# Antibody Fv variants against an antitoxin Xre/MbcA/ParS-like protein

The target was an antitoxin Xre/MbcA/ParS-like toxin-binding domain-containing protein.

Target sequence: MAKQDNVSFMRLVDDVTETVIPQSDFALAVGASERTVQNWSSGQTKPRGDAVRRVLDLVYLVKELREVYTDEGIHIWLQSRNRNLNGRRPLDLLGAGQIDEVLDEVQRVVGGM

Starting Fv, with heavy (HC) and light (LC) chains each numbered sequentially: VH: QVQLQESGPGLVKPSETLSLTCTVSGFPVSKDYWHWVRQAPGKGLEWLGVIFFGEITFYNTPFTSRLTISVDTSKNQFSLKLSSVTAADTAVYYCARESLKFFGHWGQGTLVTVSS VL: EIVLTQSPDFQSVTPKEKVTITCRASQSVKNKLHWYQQKPDQSPKLLIKHASKLASGIPSRFSGSGSGTDFTLTINSLEAEDAATYYCQQTDSLSRTFGQGTKLEIK

Here is the predicted structure of the unmutated complex.
């Protein structure tokens, strides 16, 4: 099936963008244009290159946060200044390509610390 | 606790398909990242591939034409098929779970010998 | 393709001595460098995660340092049970690459 990966990525992207963050914030977090995210969300294309890693990491981050927050809570968490992130918003760090620092903080939150 | 266990035939004939299954307990295979790694006798660890979230696969470049990783969520298992094997594919095969960018859980390993 | 090169490939060591193993990445892997211990006929066991964080249950004589491209595993006072092969691994790229391994034996 020539578009099997497209459908899988469509579902993963939609799962986040329908209820957690808008497509514009998703695009910022993974270093893509909003139009590119729309194309992923429609199944027309799939992420390629570095975007694959960043999309998968963002999806993983959201799935982990769902262990402790509602989708609205995750949205708030991503946009809130975080003391353990030097007073920066997780969303801003994602946009700067610093998903690893955000994932480390998620581990602390989900691991019961 | 999360546990992983490899199973499958220990002997495979050249040109045939090597097939292994990793049975996962204590965590759903539809979440996290699930890897296959192998180690030829006396050699180092060689990463083969991964399945993300039970859906998306990536294979190490030398294996892209021969390797398939799949999932059976009803049995909480993920599997390896390696086609057209030769003696060079003789190795101990490990399954592993990745969370937060490190491999925290490994199976015990199973030796597969490719021999006529 | 990120290549991890370990040094040395092999070292014969005396108990109680300090042992240092290095891992060099061909490009930055940030802190996504992990160390595993593998004893004969056993699965690898996580020692150090994210360059410097000790894994649960690992003795404090093990430590890791470094970031970017140059990483070090240190065993401060070698015990006989530490005879094993040690691997570094990077997980910054989609291909999770291992170093070639460093075998430690007891003199």
């Amino acid at each position: 099936m020539a578009k099997q990966d497209n459908v899988s990525f469509m579902r993963l992207v939609d799962d986040v963008t329908e209820t957690v963050i808008p497509q514009s914030d998703f695009a910022l977090a993974v270093g893509a244009s909003e139009r590119t995210v729309q194309n992923w969300s429609s199944g027309q294309t799939k992420p390629r290159g570095d975007a694959v890693r960043r999309v998968l990491d963002l999806v993983y981050l959201v799935k982990e946060l769902r262990e402790v927050y509602t989708d609205e809570g995750i949205h708030i968490w991503l946009q809130s200044r975080n003391r353990n992130l030097n007073g920066r918003r997780p969303l801003d760090l994602l946009g700067a390509g610093q998903i690893d620092e955000v994932l480390d903080e998620v581990q602390r939150v989900v691991g019961g610390m | 606790q999360v546990q992983l266990q490899e199973s499958g035939p220990g002997l495979v004939k050249p040109s045939e398909t090597l097939s292994l299954t990793c049975t996962v307990s204590g965590f759903p295979v539809s979440k996290d990242y699930w890897h296959w790694v192998r180690q030829a006798p006396g050699k180092g660890l060689e990463w083969l591939g991964v399945i993300f979230f039970g859906e998306i696969t990536f294979y190490n470049t030398p294996f892209t034409s021969r390797l398939t990783i799949s999932v059976d969520t009803s049995k909480n298992q993920f599997s390896l098929k390696l086609s057209s094997v030769t003696a060079a594919d003789t190795a101990v095969y490990y399954c592993a779970r990745e969370s937060l960018k490190f491999f925290g859980h490994w199976g015990q390993g199973t030796l597969v010998t490719v021999s006529s | 393709e990120i290549v991890l090169t370990q040094s040395p490939d092999f070292q014969s060591v005396t108990p109680k001595e300090k042992v240092t193993i290095t891992c060099r990445a061909s490009q930055s892997v940030k802190n996504k460098l992990h160390w595993y211990q593998q004893k004969p006929d056993q699965s690898p066991k996580l020692l150090i995660k994210h360059a410097s964080k000790l894994a649960s249950g690992i003795p404090s004589r093990f430590s890791g340092s470094g970031s970017g491209t140059d990483f070090t595993l240190t065993i401060n006072s070698l015990e006989a049970e530490d005879a094993a092969t040690y691997y570094c691994q990077q997980t910054d790229s989609l291909s999770r690459t291992f170093g070639q391994g460093t075998k430690l034996e007891i003199k």

All structures and effects on binding described here were predicted by computation, and none was measured.

1. The first candidate combined HC Asp32 to Met with HC Lys101 to Tyr and greatly underperformed the starting Fv in silico. HC Asp32, in CDR-H1, had sat near the similarly charged target Glu64, while HC Lys101, in CDR-H3, had formed a salt bridge with target Asp57. Losing that bridge may have outweighed any relief of repulsion, but the complex could not be modelled reliably enough to tell.

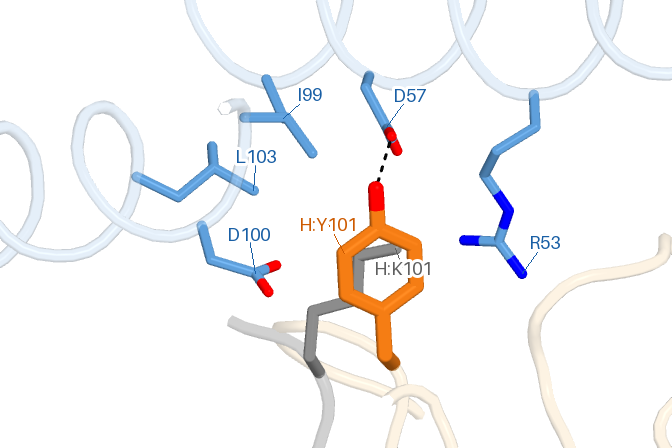
HC Lys101 to Tyr, with the old side chain in gray, the new one in orange, and target Arg53, Asp57, Ile99, Asp100 and Leu103 in blue. Throughout, dashed lines are the polar contacts of just the one model drawn; a bond that most other predictions lack is treated as absent in the text.

2. Together, HC Asp32 to Ser, HC Leu100 to Ile and HC Lys101 to Tyr were predicted to weaken binding. HC Ser32 made no stable contact. HC Ile100 kept the packing against target Tyr60 and Gln107 and reached target Leu103, but lost a backbone hydrogen bond to target Tyr60. HC Tyr101 added packing and replaced the salt bridge to target Asp57 with a hydrogen bond. Both candidates lacking this lysine fared worse, suggesting that its charge mattered, although neither changed it alone.

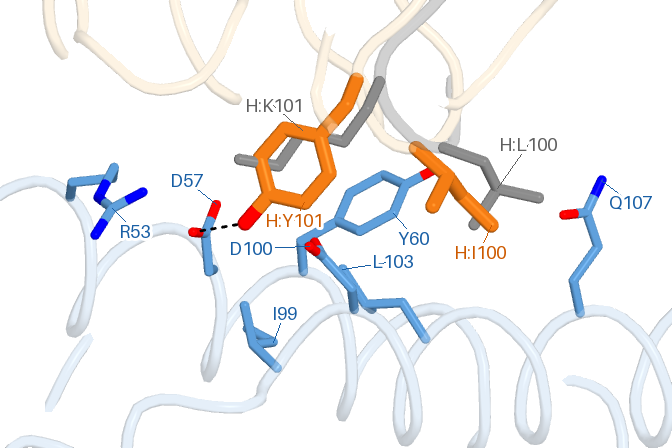
HC Lys101 to Tyr and HC Leu100 to Ile, near target Asp57, Tyr60, Ile99, Leu103 and Gln107.

3. A candidate carrying HC Phe53 to Met, HC Phe58 to Tyr and LC Leu94 to Ser underperformed by a wide margin in silico. HC Phe53, in CDR-H2, had rested against target Leu12, Leu56, Val59, Tyr60 and Lys63, and the other two residues had covered target Val52. Flexible or more polar replacements may have suited this largely hydrophobic surface poorly, but no dependable binding geometry emerged.

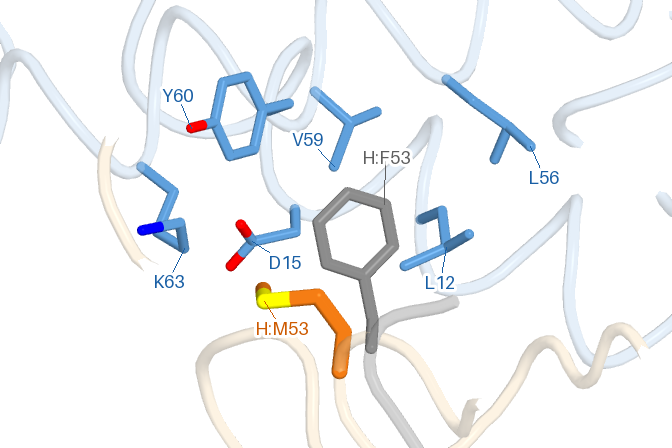
HC Phe53 to Met, among target Leu12, Leu56, Val59, Tyr60 and Lys63.

4. HC Phe52 to Tyr with LC Lys53 to Gln was predicted to strengthen binding, and this candidate became the parent sequence. HC Tyr52 packed against target Leu56, as the phenylalanine had. LC Gln53, in CDR-L2, grazed target Asp104, whereas the lysine had lacked a steady partner. Elsewhere, LC Asp92 lost its backbone hydrogen bond to target Arg53. These contacts did not explain the gain.

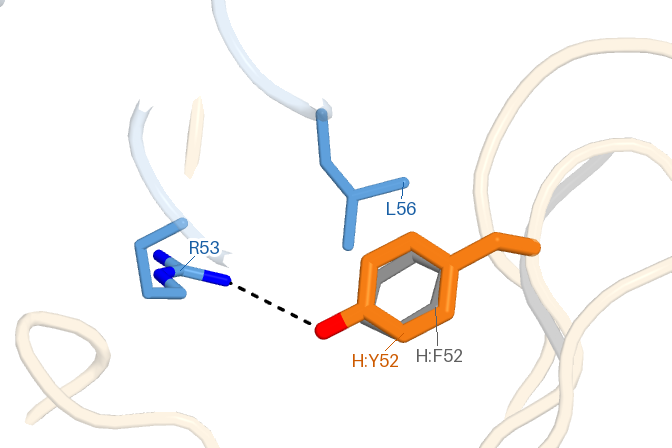
HC Phe52 to Tyr, beside target Arg53 and Leu56.

5. The combination of HC Tyr52 to Leu, HC Ile56 to Leu and HC Ser99 to Lys outperformed the parent sequence in silico, and all three mutations were carried forward. The leucines preserved existing packing, HC Leu52 against target Leu56 and HC Leu56 against target Ser8, Phe9 and Leu12. Where HC Ser99 had only brushed target Tyr60, the lysine formed salt bridges with target Glu64 and Glu67. HC Glu55 gained a hydrogen bond to target Ser8, while HC Lys31 lost its bridge to target Glu67. Matching the acidic patch was a plausible source of the gain, though no mutation was tested separately.

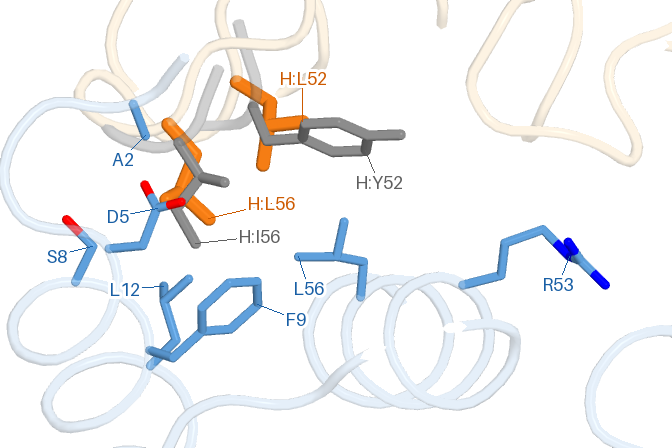
HC Ile56 to Leu and HC Tyr52 to Leu, with target Ser8, Phe9, Leu12 and Leu56.

6. Pairing HC Leu56 to Gly with HC Phe102 to Leu was predicted to weaken binding severely. Without a side chain, HC Gly56 gave up the packing against target Ser8, Phe9 and Leu12 and merely skimmed target Asn6 and Val7. The Fv shifted, and HC Lys99 lost its bridge to target Glu67. HC residue 102 touched target Gln107 only lightly in either form, making the glycine the likelier cause.

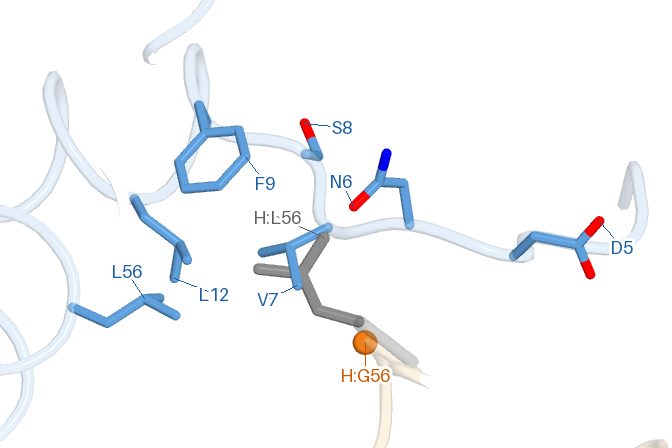
HC Leu56 to Gly, near target Asn6, Val7, Ser8, Phe9 and Leu12.

7. With HC Tyr33 to Glu, HC Leu56 to Tyr and LC Lys30 to His, the Fv greatly underperformed the parent sequence in silico. HC Glu33 lost the ring's packing against target Tyr60, and LC His30 lost a salt bridge to target Asp100. The bulkier HC Tyr56 lay against target Arg11 and Leu12 and hydrogen bonded to target Asp15. The Fv also moved, separating HC Leu52 from target Leu56 and HC Phe58 from target Val52. Any of the three mutations could have contributed.

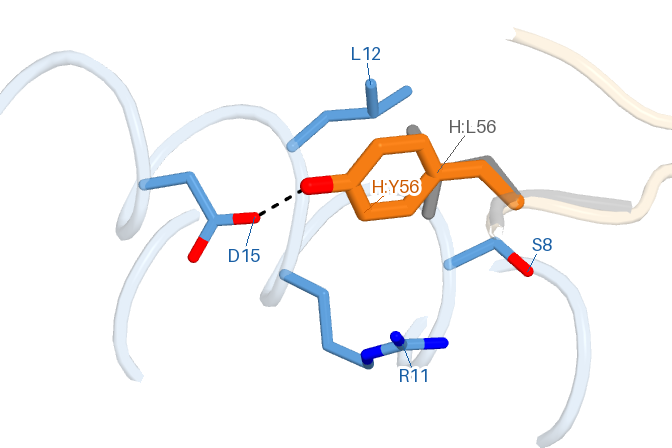
HC Leu56 to Tyr, with the old binder overlaid on the new pose beside target Ser8, Arg11, Leu12 and Asp15.

8. Much weaker binding was predicted for HC Leu56 to Asp together with LC Ser93 to Arg. HC Asp56 formed a salt bridge with target Arg11 but left target Phe9 and Leu12, and the repositioned Fv lost packing at HC Leu52 and HC Phe58. LC Arg93 gave up only a faint contact with target Arg53. The new charge pair apparently could not replace the hydrophobic contacts.

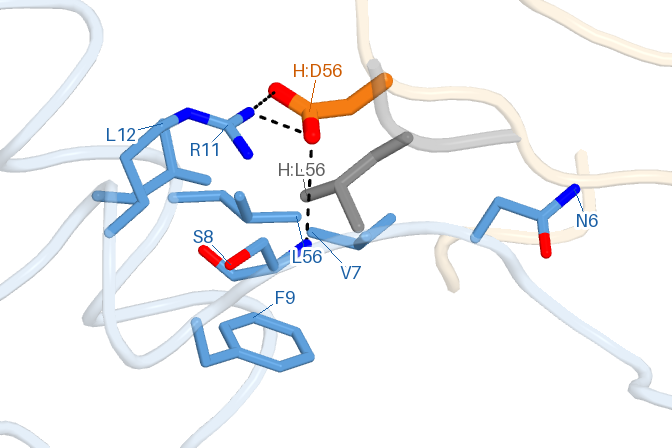
HC Leu56 to Asp, alongside target Val7, Ser8, Phe9, Arg11 and Leu12.

9. The candidate with HC Tyr33 to Leu, HC Phe53 to Tyr and HC Leu56 to Lys underperformed heavily in silico. HC Leu33 still met target Tyr60, but HC Tyr53 lost contact with target Val59 and Tyr60. HC Lys56 paired with target Asp5 and kept target Phe9 while releasing target Ser8 and Leu12, and HC Glu55 lost its bridge to target Arg11. Added polarity in CDR-H2 may have disturbed its fit.

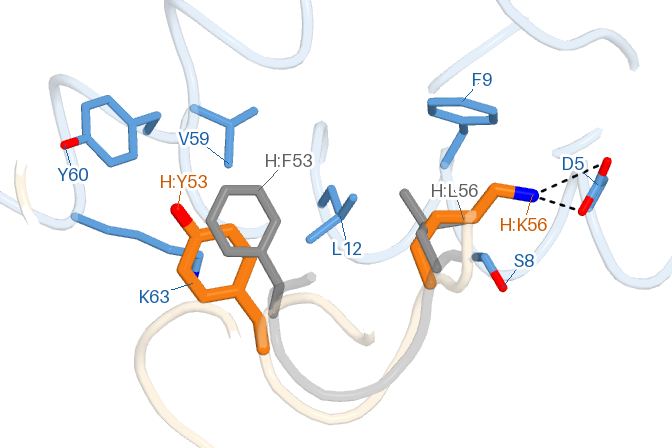
HC Phe53 to Tyr and HC Leu56 to Lys, with target Asp5, Phe9, Leu12, Val59, Tyr60 and Lys63.

10. HC Leu52 to Ile with LC Leu94 to Val left predicted binding essentially unchanged, and the parent sequence was retained. HC Ile52 made only marginal contact with target Leu56, and the packing of LC residue 94 moved from target Val52 to target Arg53. Both sites appeared to tolerate these similar aliphatic side chains.

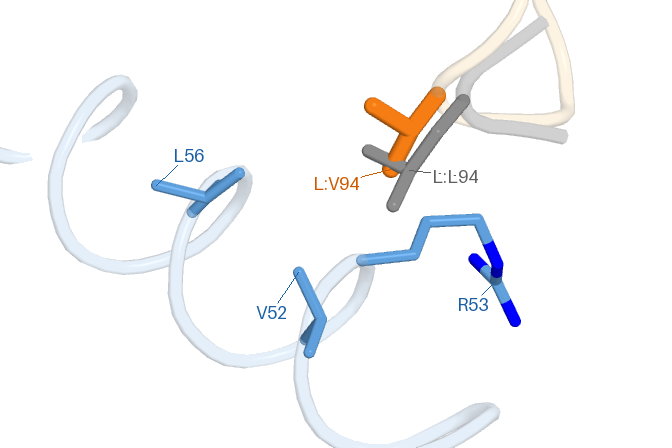
LC Leu94 to Val, beside target Val52, Arg53 and Leu56.

11. Combining HC Leu52 to Ile with HC Phe53 to Arg roughly matched the parent sequence in silico, and neither mutation was kept. HC Ile52 had no stable partner. HC Arg53 retained only target Leu12 from the ring's contacts and bridged to target Asp15, though it approached the positive target Arg66. HC Asp32 gained a salt bridge to target Lys63 and no longer lay near target Glu64. The new charge pairs may have offset the lost packing.

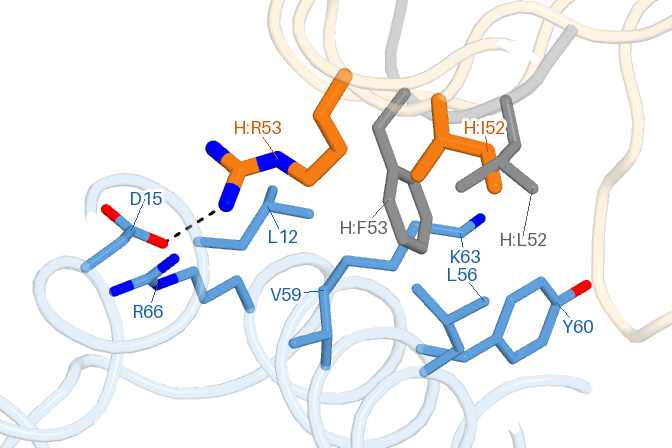
HC Phe53 to Arg and HC Leu52 to Ile, near target Leu12, Asp15, Leu56, Lys63 and Arg66.

12. On its own, HC Leu56 to Ser was predicted to weaken binding sharply. The small polar side chain lost target Phe9 and scarcely reached target Ser8 and Leu12, and HC Glu55 lost its hydrogen bond to target Ser8. This single mutation gave the clearest evidence that the site needed hydrophobic bulk.

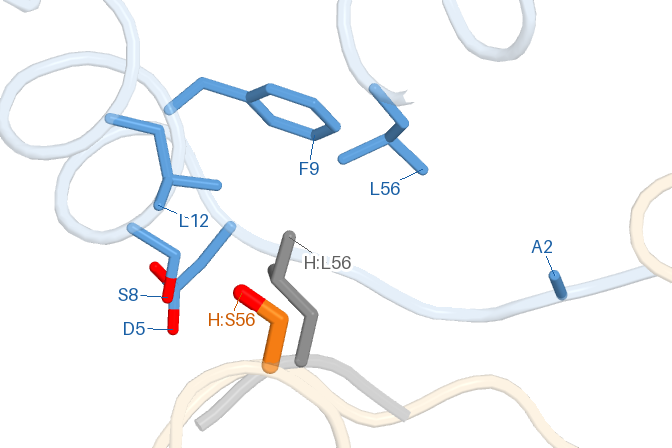
HC Leu56 to Ser, facing target Asp5, Ser8, Phe9 and Leu12.

13. HC Phe53 to Tyr plus HC Leu56 to Phe greatly underperformed in silico. HC Tyr53 lost contact with target Tyr60, and HC Phe56 exchanged target Phe9 for target Gln4. HC Leu52 and LC Leu94 also lost their packing. Shape may therefore have mattered as well as hydrophobicity at HC position 56, although the added hydroxyl at HC position 53 could also have been responsible.

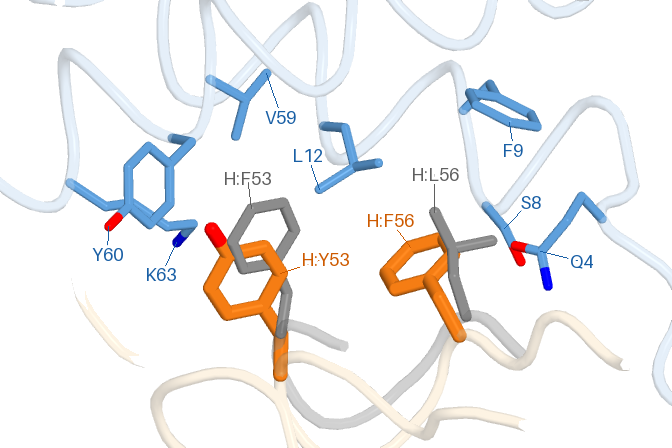
HC Phe53 to Tyr and HC Leu56 to Phe, among target Gln4, Phe9, Leu12, Val59, Tyr60 and Lys63.

14. No appreciable change in binding was predicted for HC Thr57 to Trp with LC Asp92 to Tyr, so the parent sequence stood. The threonine had made no steady contact, whereas HC Trp57 engaged target Lys3 and Gln4. LC Asp92 had hydrogen bonded through its backbone to target Arg53 but sat near the negative target Asp100. The tyrosine removed that repulsion, packed against both residues and hydrogen bonded to the arginine. The contacts did not show why these additions brought no benefit.

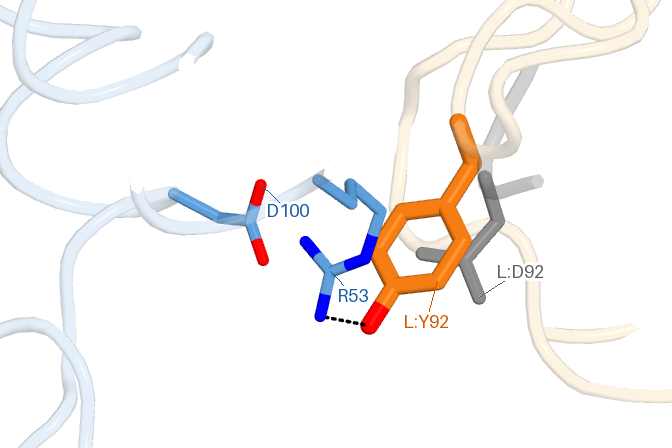
LC Asp92 to Tyr, with target Arg53 and Asp100.

15. The single mutation HC Leu100 to Phe outperformed the parent sequence in silico and was adopted. The phenylalanine kept the backbone hydrogen bond to target Tyr60 and the packing against target Tyr60 and Gln107, and extended to target Glu64, Leu103 and Val106. Target Glu67 switched its salt bridge from HC Lys99 to HC Lys31. The larger ring probably filled the space between the target helices more completely.

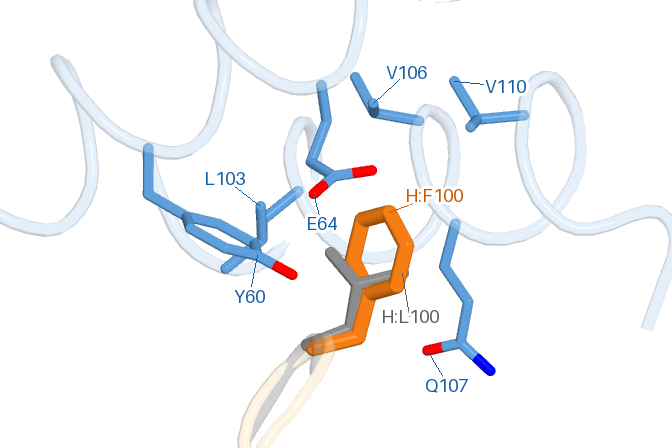
HC Leu100 to Phe, near target Tyr60, Glu64, Leu103, Val106, Gln107 and Val110.

Candidate 15 was the best overall and far outperformed the starting Fv in silico, with a confidently modelled interface. It carried HC Phe52 to Leu, HC Ile56 to Leu, HC Ser99 to Lys, HC Leu100 to Phe and LC Lys53 to Gln.

Final sequence: VH: QVQLQESGPGLVKPSETLSLTCTVSGFPVSKDYWHWVRQAPGKGLEWLGVILFGELTFYNTPFTSRLTISVDTSKNQFSLKLSSVTAADTAVYYCAREKFKFFGHWGQGTLVTVSS VL: EIVLTQSPDFQSVTPKEKVTITCRASQSVKNKLHWYQQKPDQSPKLLIKHASQLASGIPSRFSGSGSGTDFTLTINSLEAEDAATYYCQQTDSLSRTFGQGTKLEIK

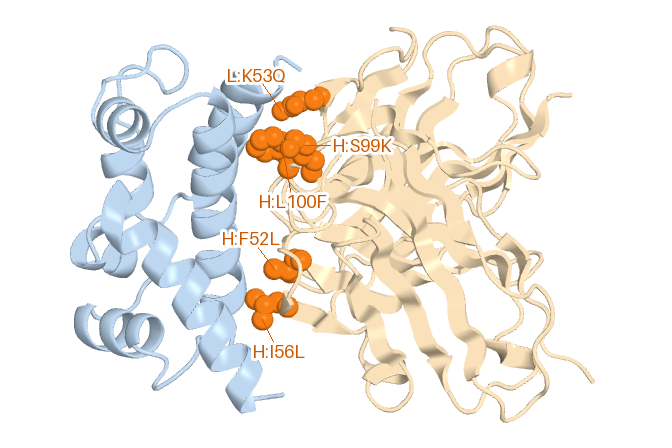
The whole final complex, with the target in pale blue, the Fv in pale orange and side chains that differ from the start as orange spheres.

The predictions favored a hydrophobic center supplied mainly by the heavy chain. Single mutations supported two features directly: phenylalanine at HC position 100, against target Tyr60, Leu103 and Val106, and leucine at HC position 56, beside target Ser8 and Phe9. HC Tyr33, HC Leu52, HC Phe53, HC Phe58 and LC Leu94 completed the packing. HC position 52 accepted several side chains, and HC position 53 tolerated arginine in a candidate where it paired with target Asp15.

Around this center, the favored design placed complementary charges, although their individual contributions were not isolated. HC Lys31, HC Lys99 and HC Lys101 met target Glu67, Glu64 and Asp57, respectively. LC Lys30 and LC Lys32 met target Asp100 and Asp104, and HC Glu55 met target Arg11.

The predictions disfavored small, charged or aromatic residues at HC position 56, and tyrosine at HC positions 53 and 101, although all of these except serine at HC position 56 were tested only in combinations. Overall, they favored preserving the aliphatic fit of CDR-H2 and the lysines of CDR-H3 while filling the space beside target Tyr60 with an aromatic ring.